An aspartate in a loop of a bacterial ThiS family protein lies where the heavy and light chains of this antibody Fv meet. To one side runs a strand with exposed backbone, and nearby is a helix bearing two arginines.

Target: MRINLKSNYLLLGSINIDSIDLDVAEITLKELVRIISNRSTTSASLEYLNSDGTKLQPVFEVHVNGRILDLCENGVDTVLRDRDTVDFYLEPPYGG

Starting Fv: VH: QVQLKESGPDLVQPSQTLSLTCTVSGFSLTDYPVHWVRQPPGKGLEWVGTLFLDGDTSYNSALKSRLSISRDTSKNQVFLKLSSLETEDTAMYYCTRDVTNLNFILGLDYWGQGTSVTVSS VL: DIQMTQTTSSLSASLGDRVTFSCRASQDVDDELNWYQQKPDGTVKLLIFYASIKPSGVPSRFSGSGSGTDYSLTIANLEQEDFATYFCQQTYNTETTFGSGTKLEIK

Predicted complex (target, then binder):
């Protein structure tokens, strides 16, 4: 599986990536952001999830295939598929 | 299709240097980390070291003073050199590729068949 | 360095059984825990990474679970090819380490 990645900041802290290849049939957004967060080369400011792992921290906005995550019924449990695009925004403009 | 194959001598003497080659196909060494893992007879797996996308390395601290991992990207080869060999370095040696195309260790997905190395006087 | 403990060195089971393998880390590894199968001929296969994510082609009877320091691999409905040795691995720090393995033998 390949997931296409776009962001307005460095996803891995010191470097950016435009895709991730994983040999899986599916992965959730929660799983993907935990992998990215745990592999960041910078500080804990890239902690994407709240303390119980149920939603994004307010400083992040994520779109899946152009759709803001707030409009996805499963939220961070959204299942990603091959060639999906995930857009990450840090400190988005006022309101979602 | 992704493949890795280890090659090198099967019998070496103590105090010598072990030189192993991992020949890869189906991917570029600049796109995926390659790891070395060994297994002494009748024992578990031991991580030896990792070659990252940019040519940087990470080594098992117990081996670090004797260990060098390098590559030739044009020949699709990764090299392991382990100096000052001891009988405890007797093991099956594997090279393996990461499950992801990123510059970190996530999971060792594709494995070579391994090459057996005996260190004996 | 993080030590991985698999206290059971061998298990015996029959075809069709359900078995669970246990792995304990010396500290919290934040789900960065993998499982491998090694067959008697020495071939190694990744079964689970990141505690519960399955690579493509891994049968549905395999599942990973756990958190913190305690992790498990479960095989439901054992098949002949499942009799092998199973290793856990942590990737939480750069010095990745493996457990000692648990051998699954036919009863």
């Amino acid at each position: 599986m390949r997931i296409n990645l776009k962001s307005n900041y460095l996803l891995l802290g010191s470097i950016n990536i435009d895709s991730i290849d994983l040999d899986v049939a599916e992965i959730t957004l929660k799983e993907l952001v935990r992998i990215i967060s745990n592999r960041s080369t910078t500080s804990a400011s890239l902690e994407y999830l709240n303390s119980d792992g149920t939603k994004l921290q307010p400083v992040f906005e994520v779109h899946v295939n152009g759709r803001i995550l707030d409009l996805c019924e499963n939220g961070v449990d959204t299942v990603l598929r091959d060639r999906d695009t995930v857009d990450f925004y840090l400190e988005p403009p006022y309101g979602g | 299709q992704v493949q890795l194959k280890e090659s090198g001598p099967d019998l070496v003497q103590p105090s010598q240097t072990l030189s192993l080659t991992c020949t890869v196909s189906g991917f570029s060494l600049t796109d995926y980390p390659v790891h070395w893992v060994r297994q002494p007879p009748g024992k578990g797996l031991e991580w030896v070291g990792t070659l990252f996308l940019d040519g940087d390395t990470s080594y098992n601290s117990a081996l670090k003073s004797r260990l060098s991992i390098s590559r030739d990207t044009s020949k699709n080869q990764v090299f392991l050199k382990l100096s000052s060999l001891e009988t405890e370095d007797t093991a099956m040696y594997y090279c393996t590729r990461d499950v992801t195309n990123l510059n970190f260790i996530l999971g060792l997905d594709y494995w070579g068949q391994g090459t057996s190395v005996t260190v004996s006087s | 360095d993080i030590q991985m403990t698999q206290t059971t060195s061998s298990l015996s089971a029959s075809l069709g059984d359900r078995v669970t393998f246990s792995c304990r880390a010396s500290q919290d590894v934040d789900d960065e825990l993998n499982w491998y199968q090694q067959k008697p001929d020495g071939t190694v296969k990744l079964l689970i990474f990141y505690a519960s994510i399955k690579p493509s082609g891994v049968p549905s009877r395999f599942s990973g679970s756990g958190s913190g320091t305690d992790y498990s691999l479960t095989i439901a409905n054992l098949e002949q090819e499942d009799f092998a040795t199973y290793f856990c691995q942590q990737t939480y720090n750069t010095e990745t380490t493996f457990g000692s393995g648990t051998k699954l033998e036919i009863k």

All structures and outcomes here come from prediction, and no affinity has been measured. Numbering runs sequentially along each chain. Antibody residues are marked heavy or light, and unmarked residues belong to the target.

The aspartate is D23. Heavy CDR3 follows the strand around D21 and reaches R39 on the helix, while light CDR1 and CDR2 cover R34, I35 and N38. Each trial mutates the best design so far, the template.

## Trial 1: heavy T100G, light P55L

Heavy T100 hydrogen-bonds to the backbone of D21, and light P55 grazes D23 and V24. With heavy T100G and light P55L, predicted affinity is much lower. The leucine rests against D23, but the glycine loses the hydrogen bond and heavy L102 leaves I17. Glycine may loosen CDR3, though either mutation could be responsible.

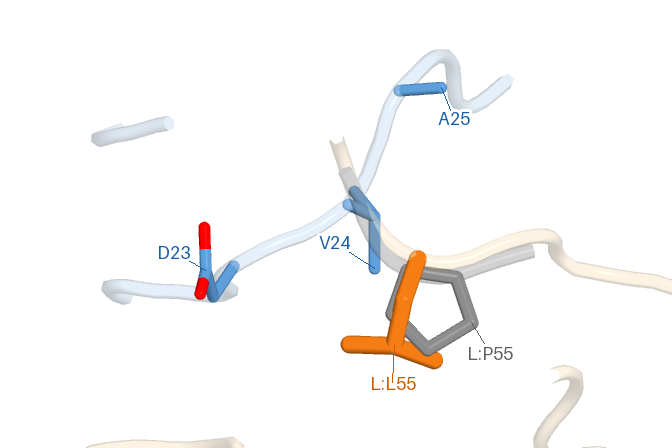
Light P55L beside target D23, V24 and A25, with the old side chain gray, the new one orange and target residues blue, as in all close-ups. Throughout, dashed lines are the polar contacts of just the one model drawn; only those that persist from model to model count as bonds in the text.

## Trial 2: heavy Y32V

Heavy Y32V shrinks a CDR1 tyrosine that only brushes D21. The mutation is predicted to be harmless, with no gain, so the template stays. Valine makes no lasting contact, which suggests that the ring contributes little at this stage.

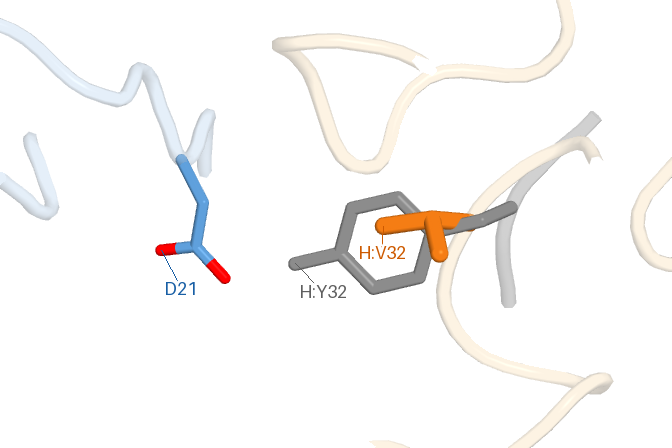
Heavy Y32V near target D21.

## Trial 3: light I53L

Light I53L rearranges a CDR2 side chain that lies against E31. Predicted affinity is about the same, and the isoleucine stays. Leucine touches both I27 and E31, while light S56 loses contacts with D23 and A25. The gain and losses may cancel.

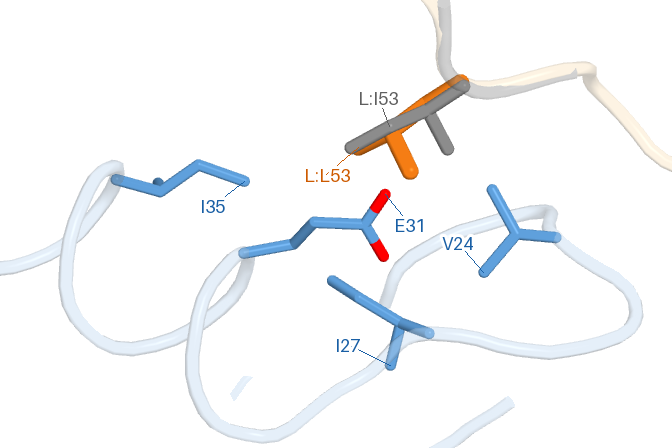
Light I53L among target V24, I27, E31 and I35.

## Trial 4: heavy T100R/L102F, light D31Q

Heavy T100R/L102F enlarges the residue bonded to the D21 backbone and the one nestled against I17 and I20. Light D31Q neutralizes a salt-bridge partner of R34. By the model, this variant is far less likely to bind. It has no reliable placement on the target, so contacts cannot say whether added bulk or altered charge is to blame.

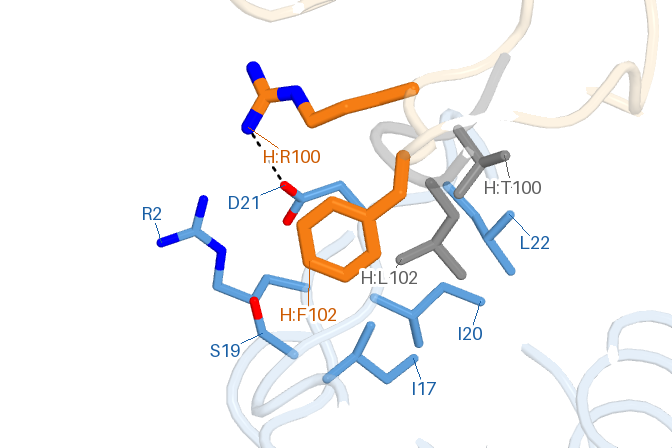
Heavy T100R/L102F with target I17, S19, I20, D21 and L22.

## Trial 5: light E32N/P55V

Light E32N/P55V replaces a glutamate salt-bridged to R39 and the proline that skims D23 and V24. The pair is predicted to stabilize the complex and becomes the template. Asparagine hydrogen-bonds to both N38 and R39, valine stays marginal at D23, and light Y50 gives up its bond to the R34 backbone. An amide can both donate and accept hydrogen bonds, which may suit this part of the helix, but its effect cannot be separated from the valine's.

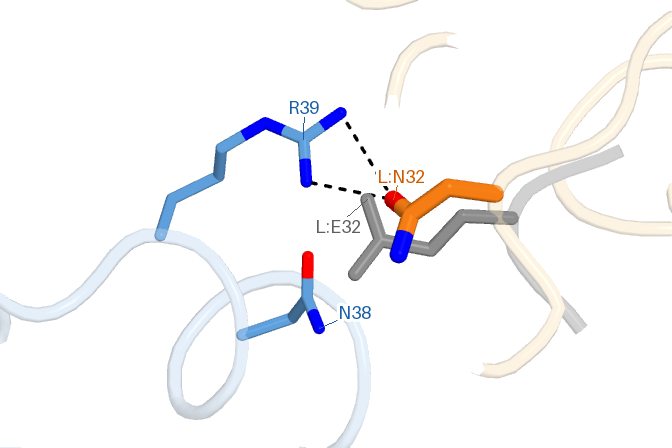
Light E32N facing target N38 and R39.

## Trial 6: heavy T100I

Heavy T100I swaps the threonine bonded to the D21 backbone for a residue that is also β-branched but has no hydroxyl. The model finds binding about as likely as before, and the template is unchanged. Isoleucine leans on I20 and L22, and heavy F104 reaches L12. Hydrophobic contact apparently makes up for the missing hydrogen bond.

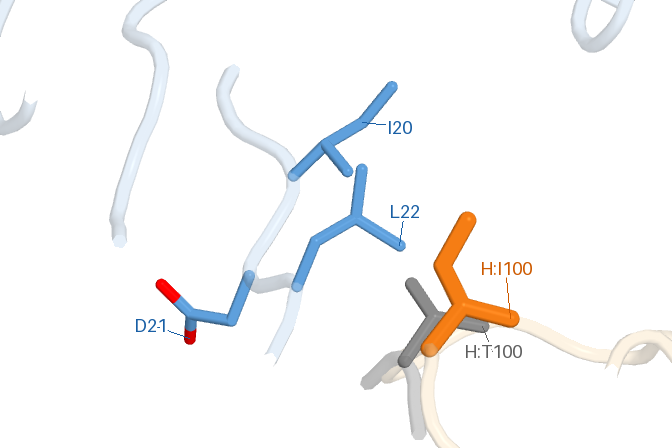
Heavy T100I alongside target I20, D21 and L22.

## Trial 7: light I53M

In the current template, light I53 touches I27 and E31. Light I53M gives it a longer, unbranched side chain and is predicted to be very harmful. No dependable pose emerges to explain why. Since leucine was tolerated, the position may prefer a compact, branched hydrophobe to a flexible one.

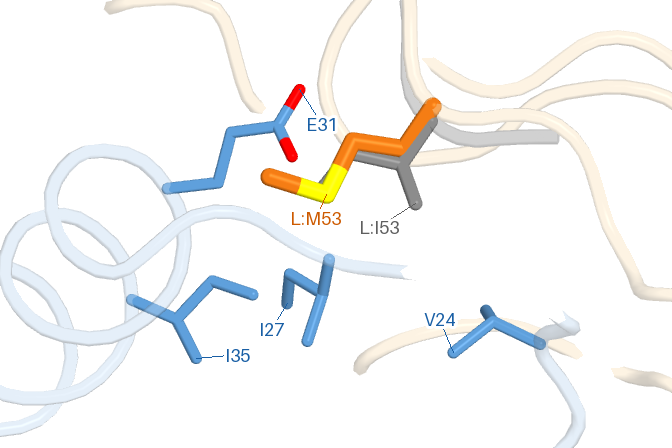
Light I53M, laid onto the earlier design's pose, with target V24, I27, E31 and I35.

## Trial 8: heavy F104S

Heavy F104S removes an aromatic ring that lies against R39. Predicted affinity is higher, and the serine is carried forward. It still touches R39, and its neighbours shift. Heavy N101 trades a hydrogen bond to D21 for one to the S19 backbone and settles against I20, while heavy L102 leaves I17 for R39. The smaller residue probably lets CDR3 seat itself better between strand and helix.

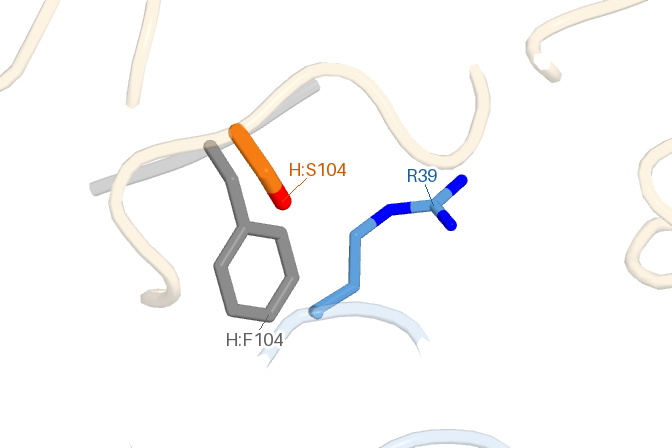
Heavy F104S next to target R39.

## Trial 9: heavy I105L, light D30A/I53A

Heavy I105L alters a residue whose backbone bonds to R39. Light D30A/I53A truncates both an aspartate that engages R34 and N38 and the isoleucine against E31. Together they are predicted to destabilize the complex severely, and the model cannot settle on a pose. Stripping polar and hydrophobic contacts from the helix is a plausible cause, but no mutation can be singled out.

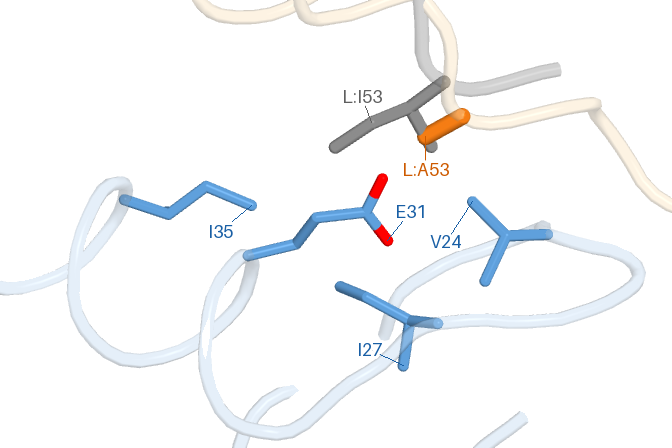
Light I53A with target V24, I27, E31 and I35.

## Trial 10: heavy L106K, light D31V

Heavy L106 sits loosely near L22, I35 and R39, and light D31 forms a salt bridge with R34. Heavy L106K with light D31V makes binding much less likely, by the model. The lysine reaches the I35 backbone and the valine touches R34, but the salt bridge is gone, as are the bonds from heavy Y32 and T100 to D21. Both mutations make the antibody more positive near an arginine-bearing helix, which may outweigh the new contacts.

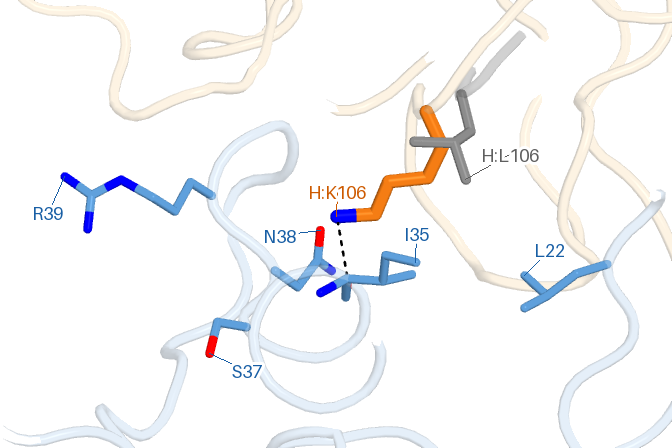
Heavy L106K near target L22, I35, N38 and R39.

## Trial 11: heavy Y32R/D109S, light Y50F

Heavy Y32 now hydrogen-bonds to D21, heavy D109 sits against the like-charged D23, and light Y50 covers R34 and I35. Heavy Y32R/D109S with light Y50F is predicted to be helpful, and all three enter the template.

Heavy R32 forms a salt bridge with D23, heavy S109 hydrogen-bonds to it, and the existing heavy R97 now pairs with it too. Light F50 spans R34, I35 and N38. Replacing repulsion with complementary charge around D23 is the likeliest explanation, although the three mutations are not tested separately.

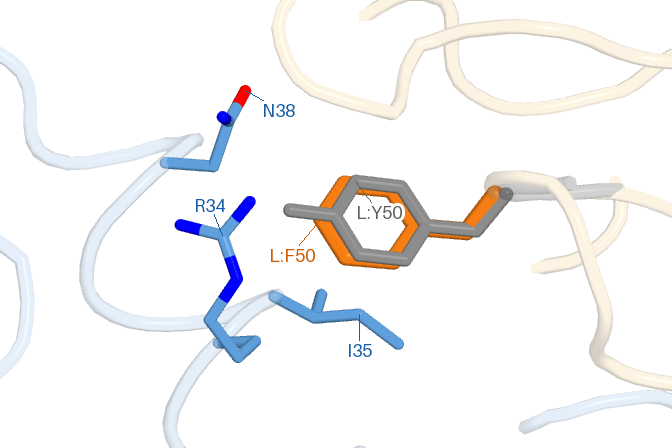
Light Y50F against target R34, I35 and N38.

## Trial 12: heavy S109T/Y110P

Heavy S109T/Y110P changes the serine bonded to D23 and the tyrosine resting against it. Predicted affinity hardly moves, so neither is kept. Threonine touches D23 without the hydrogen bond, and proline makes no persistent contact. Perhaps having no acid at heavy 109 matters more than the serine's particular bond.

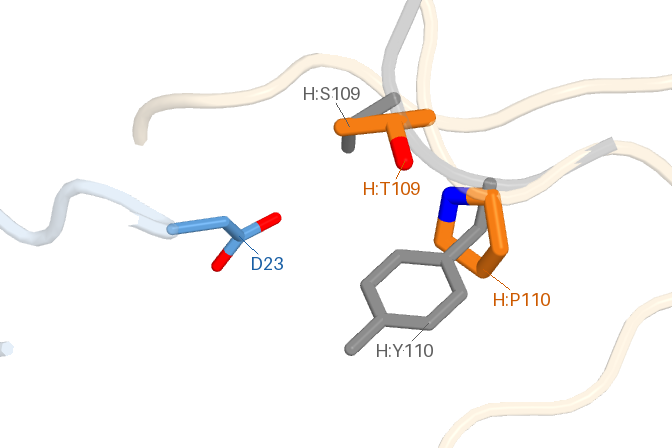
Heavy S109T/Y110P beside target D23.

## Trial 13: heavy L102E/S109G, light S56R

Heavy L102 contacts L12, I20 and R39, heavy S109 bonds to D23, and light S56 bonds to the backbone from D23 to A25. Heavy L102E/S109G with light S56R lowers predicted affinity. The arginine spreads along that loop, but the glycine loses D23 and the glutamate only grazes L12 and R39. Heavy N101 also loses bonds to the strand backbone. A carboxylate probably fits the hydrophobic patch poorly, though the blame may be shared.

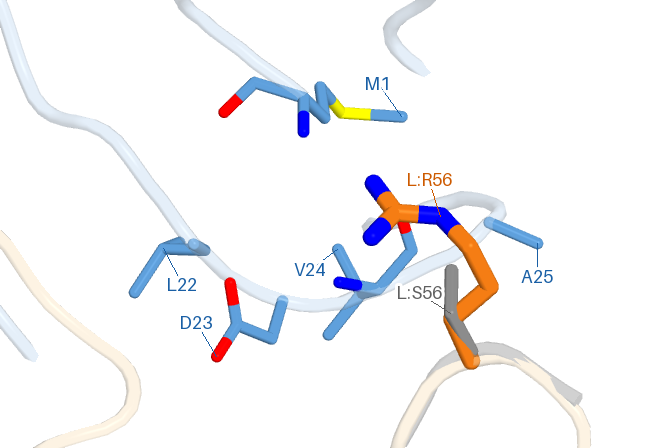
Light S56R along target L22, D23, V24 and A25.

## Trial 14: heavy R32P/L102Y, light F50Y

Heavy R32P/L102Y replaces an arginine paired with D23 and the leucine against L12, I20 and R39. Light F50Y restores the hydroxyl to the ring over R34, I35 and N38. The combination is predicted to be strongly destabilizing. Heavy Y102 adds I17 and light Y50 bonds to N38, but proline makes no stable contact, and light T91 loses its backbone bond to R39. The missing salt bridge is a reasonable suspect, and proline could also distort CDR1.

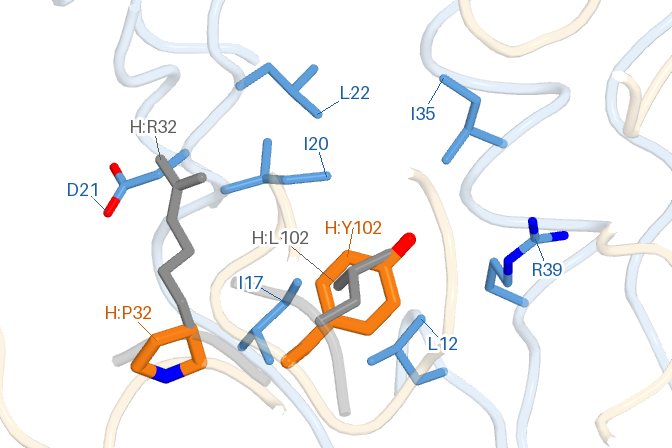
Heavy R32P/L102Y with target L12, I17, I20, D21 and R39.

## Trial 15: heavy S104G/L106I, light N32R

Heavy S104G/L106I alters two residues that now only skirt R39, the leucine also brushing L22 and I35. Light N32R replaces the amide bonded to N38 and R39. This variant is less likely to bind, by the model. The new arginine lies close to R39, and the two heavy substitutions make little or no contact. Heavy T100, heavy I105 and light D30 lose hydrogen bonds to D21, R39 and N38, respectively. Repulsion may be unsettling the interface, as may a more flexible CDR3.

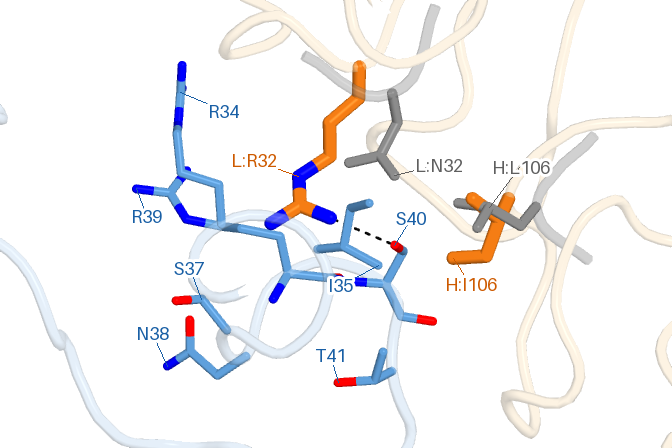
Light N32R and heavy L106I near target I35, N38, R39 and S40.

## Trial 16: heavy D98K

Heavy D98K reverses the charge of a CDR3 residue in only fleeting contact with D23. Predicted affinity drops sharply, and no trustworthy pose remains. The contacts do not explain this, since a lysine might be expected to suit D23. The aspartate may instead help hold the loop in shape.

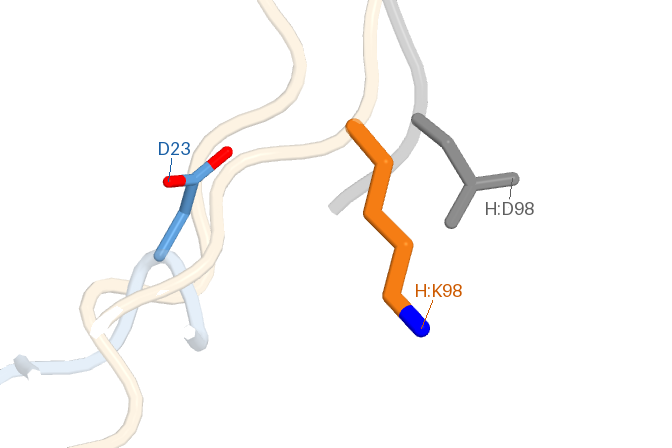
Heavy D98K, laid onto the earlier design's pose, near target D23.

## What this target wants

The best design is the template from trial 11, carrying heavy Y32R/F104S/D109S and light E32N/Y50F/P55V. By the model it is far more likely to bind than the starting Fv, and its interface is predicted with confidence.

Final Fv: VH: QVQLKESGPDLVQPSQTLSLTCTVSGFSLTDRPVHWVRQPPGKGLEWVGTLFLDGDTSYNSALKSRLSISRDTSKNQVFLKLSSLETEDTAMYYCTRDVTNLNSILGLSYWGQGTSVTVSS VL: DIQMTQTTSSLSASLGDRVTFSCRASQDVDDNLNWYQQKPDGTVKLLIFFASIKVSGVPSRFSGSGSGTDYSLTIANLEQEDFATYFCQQTYNTETTFGSGTKLEIK

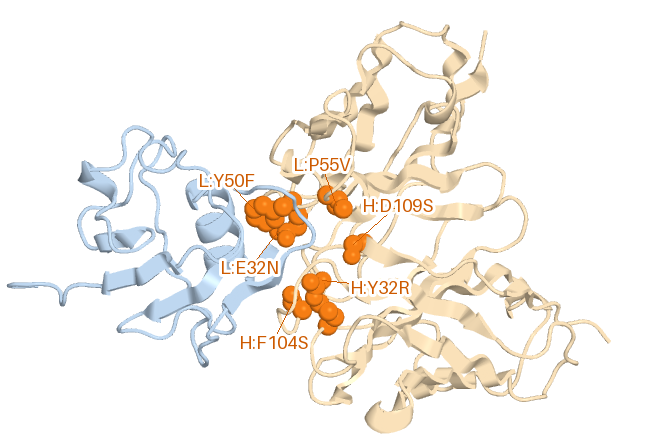
The final complex, with the target pale blue, the antibody pale orange and side chains that differ from the start as orange spheres.

Around D23, the predictions favor arginines at heavy 32 and 97, a small neutral hydroxyl residue at heavy 109, and the backbone bonds made by heavy V99 and light S56. Along the strand, they favor heavy N101 for hydrogen bonding, threonine or isoleucine at heavy 100, and leucine at heavy 102 against L12 and I20. At heavy 104, serine is preferred to phenylalanine.

On the helix, the favored arrangement has acids at light 30 and 31 for R34, an amide at light 32 for N38 and R39, an aromatic ring at light 50, and isoleucine or leucine at light 53. Backbone bonds from heavy I105 and light T91 also hold R39.

The clearest things to avoid are methionine at light 53 and lysine at heavy 98, each predicted to be very harmful alone. Evidence from combined mutations also argues against an acid at heavy 109, positive charge facing the helix, and glycine in the contacting stretches of heavy CDR3.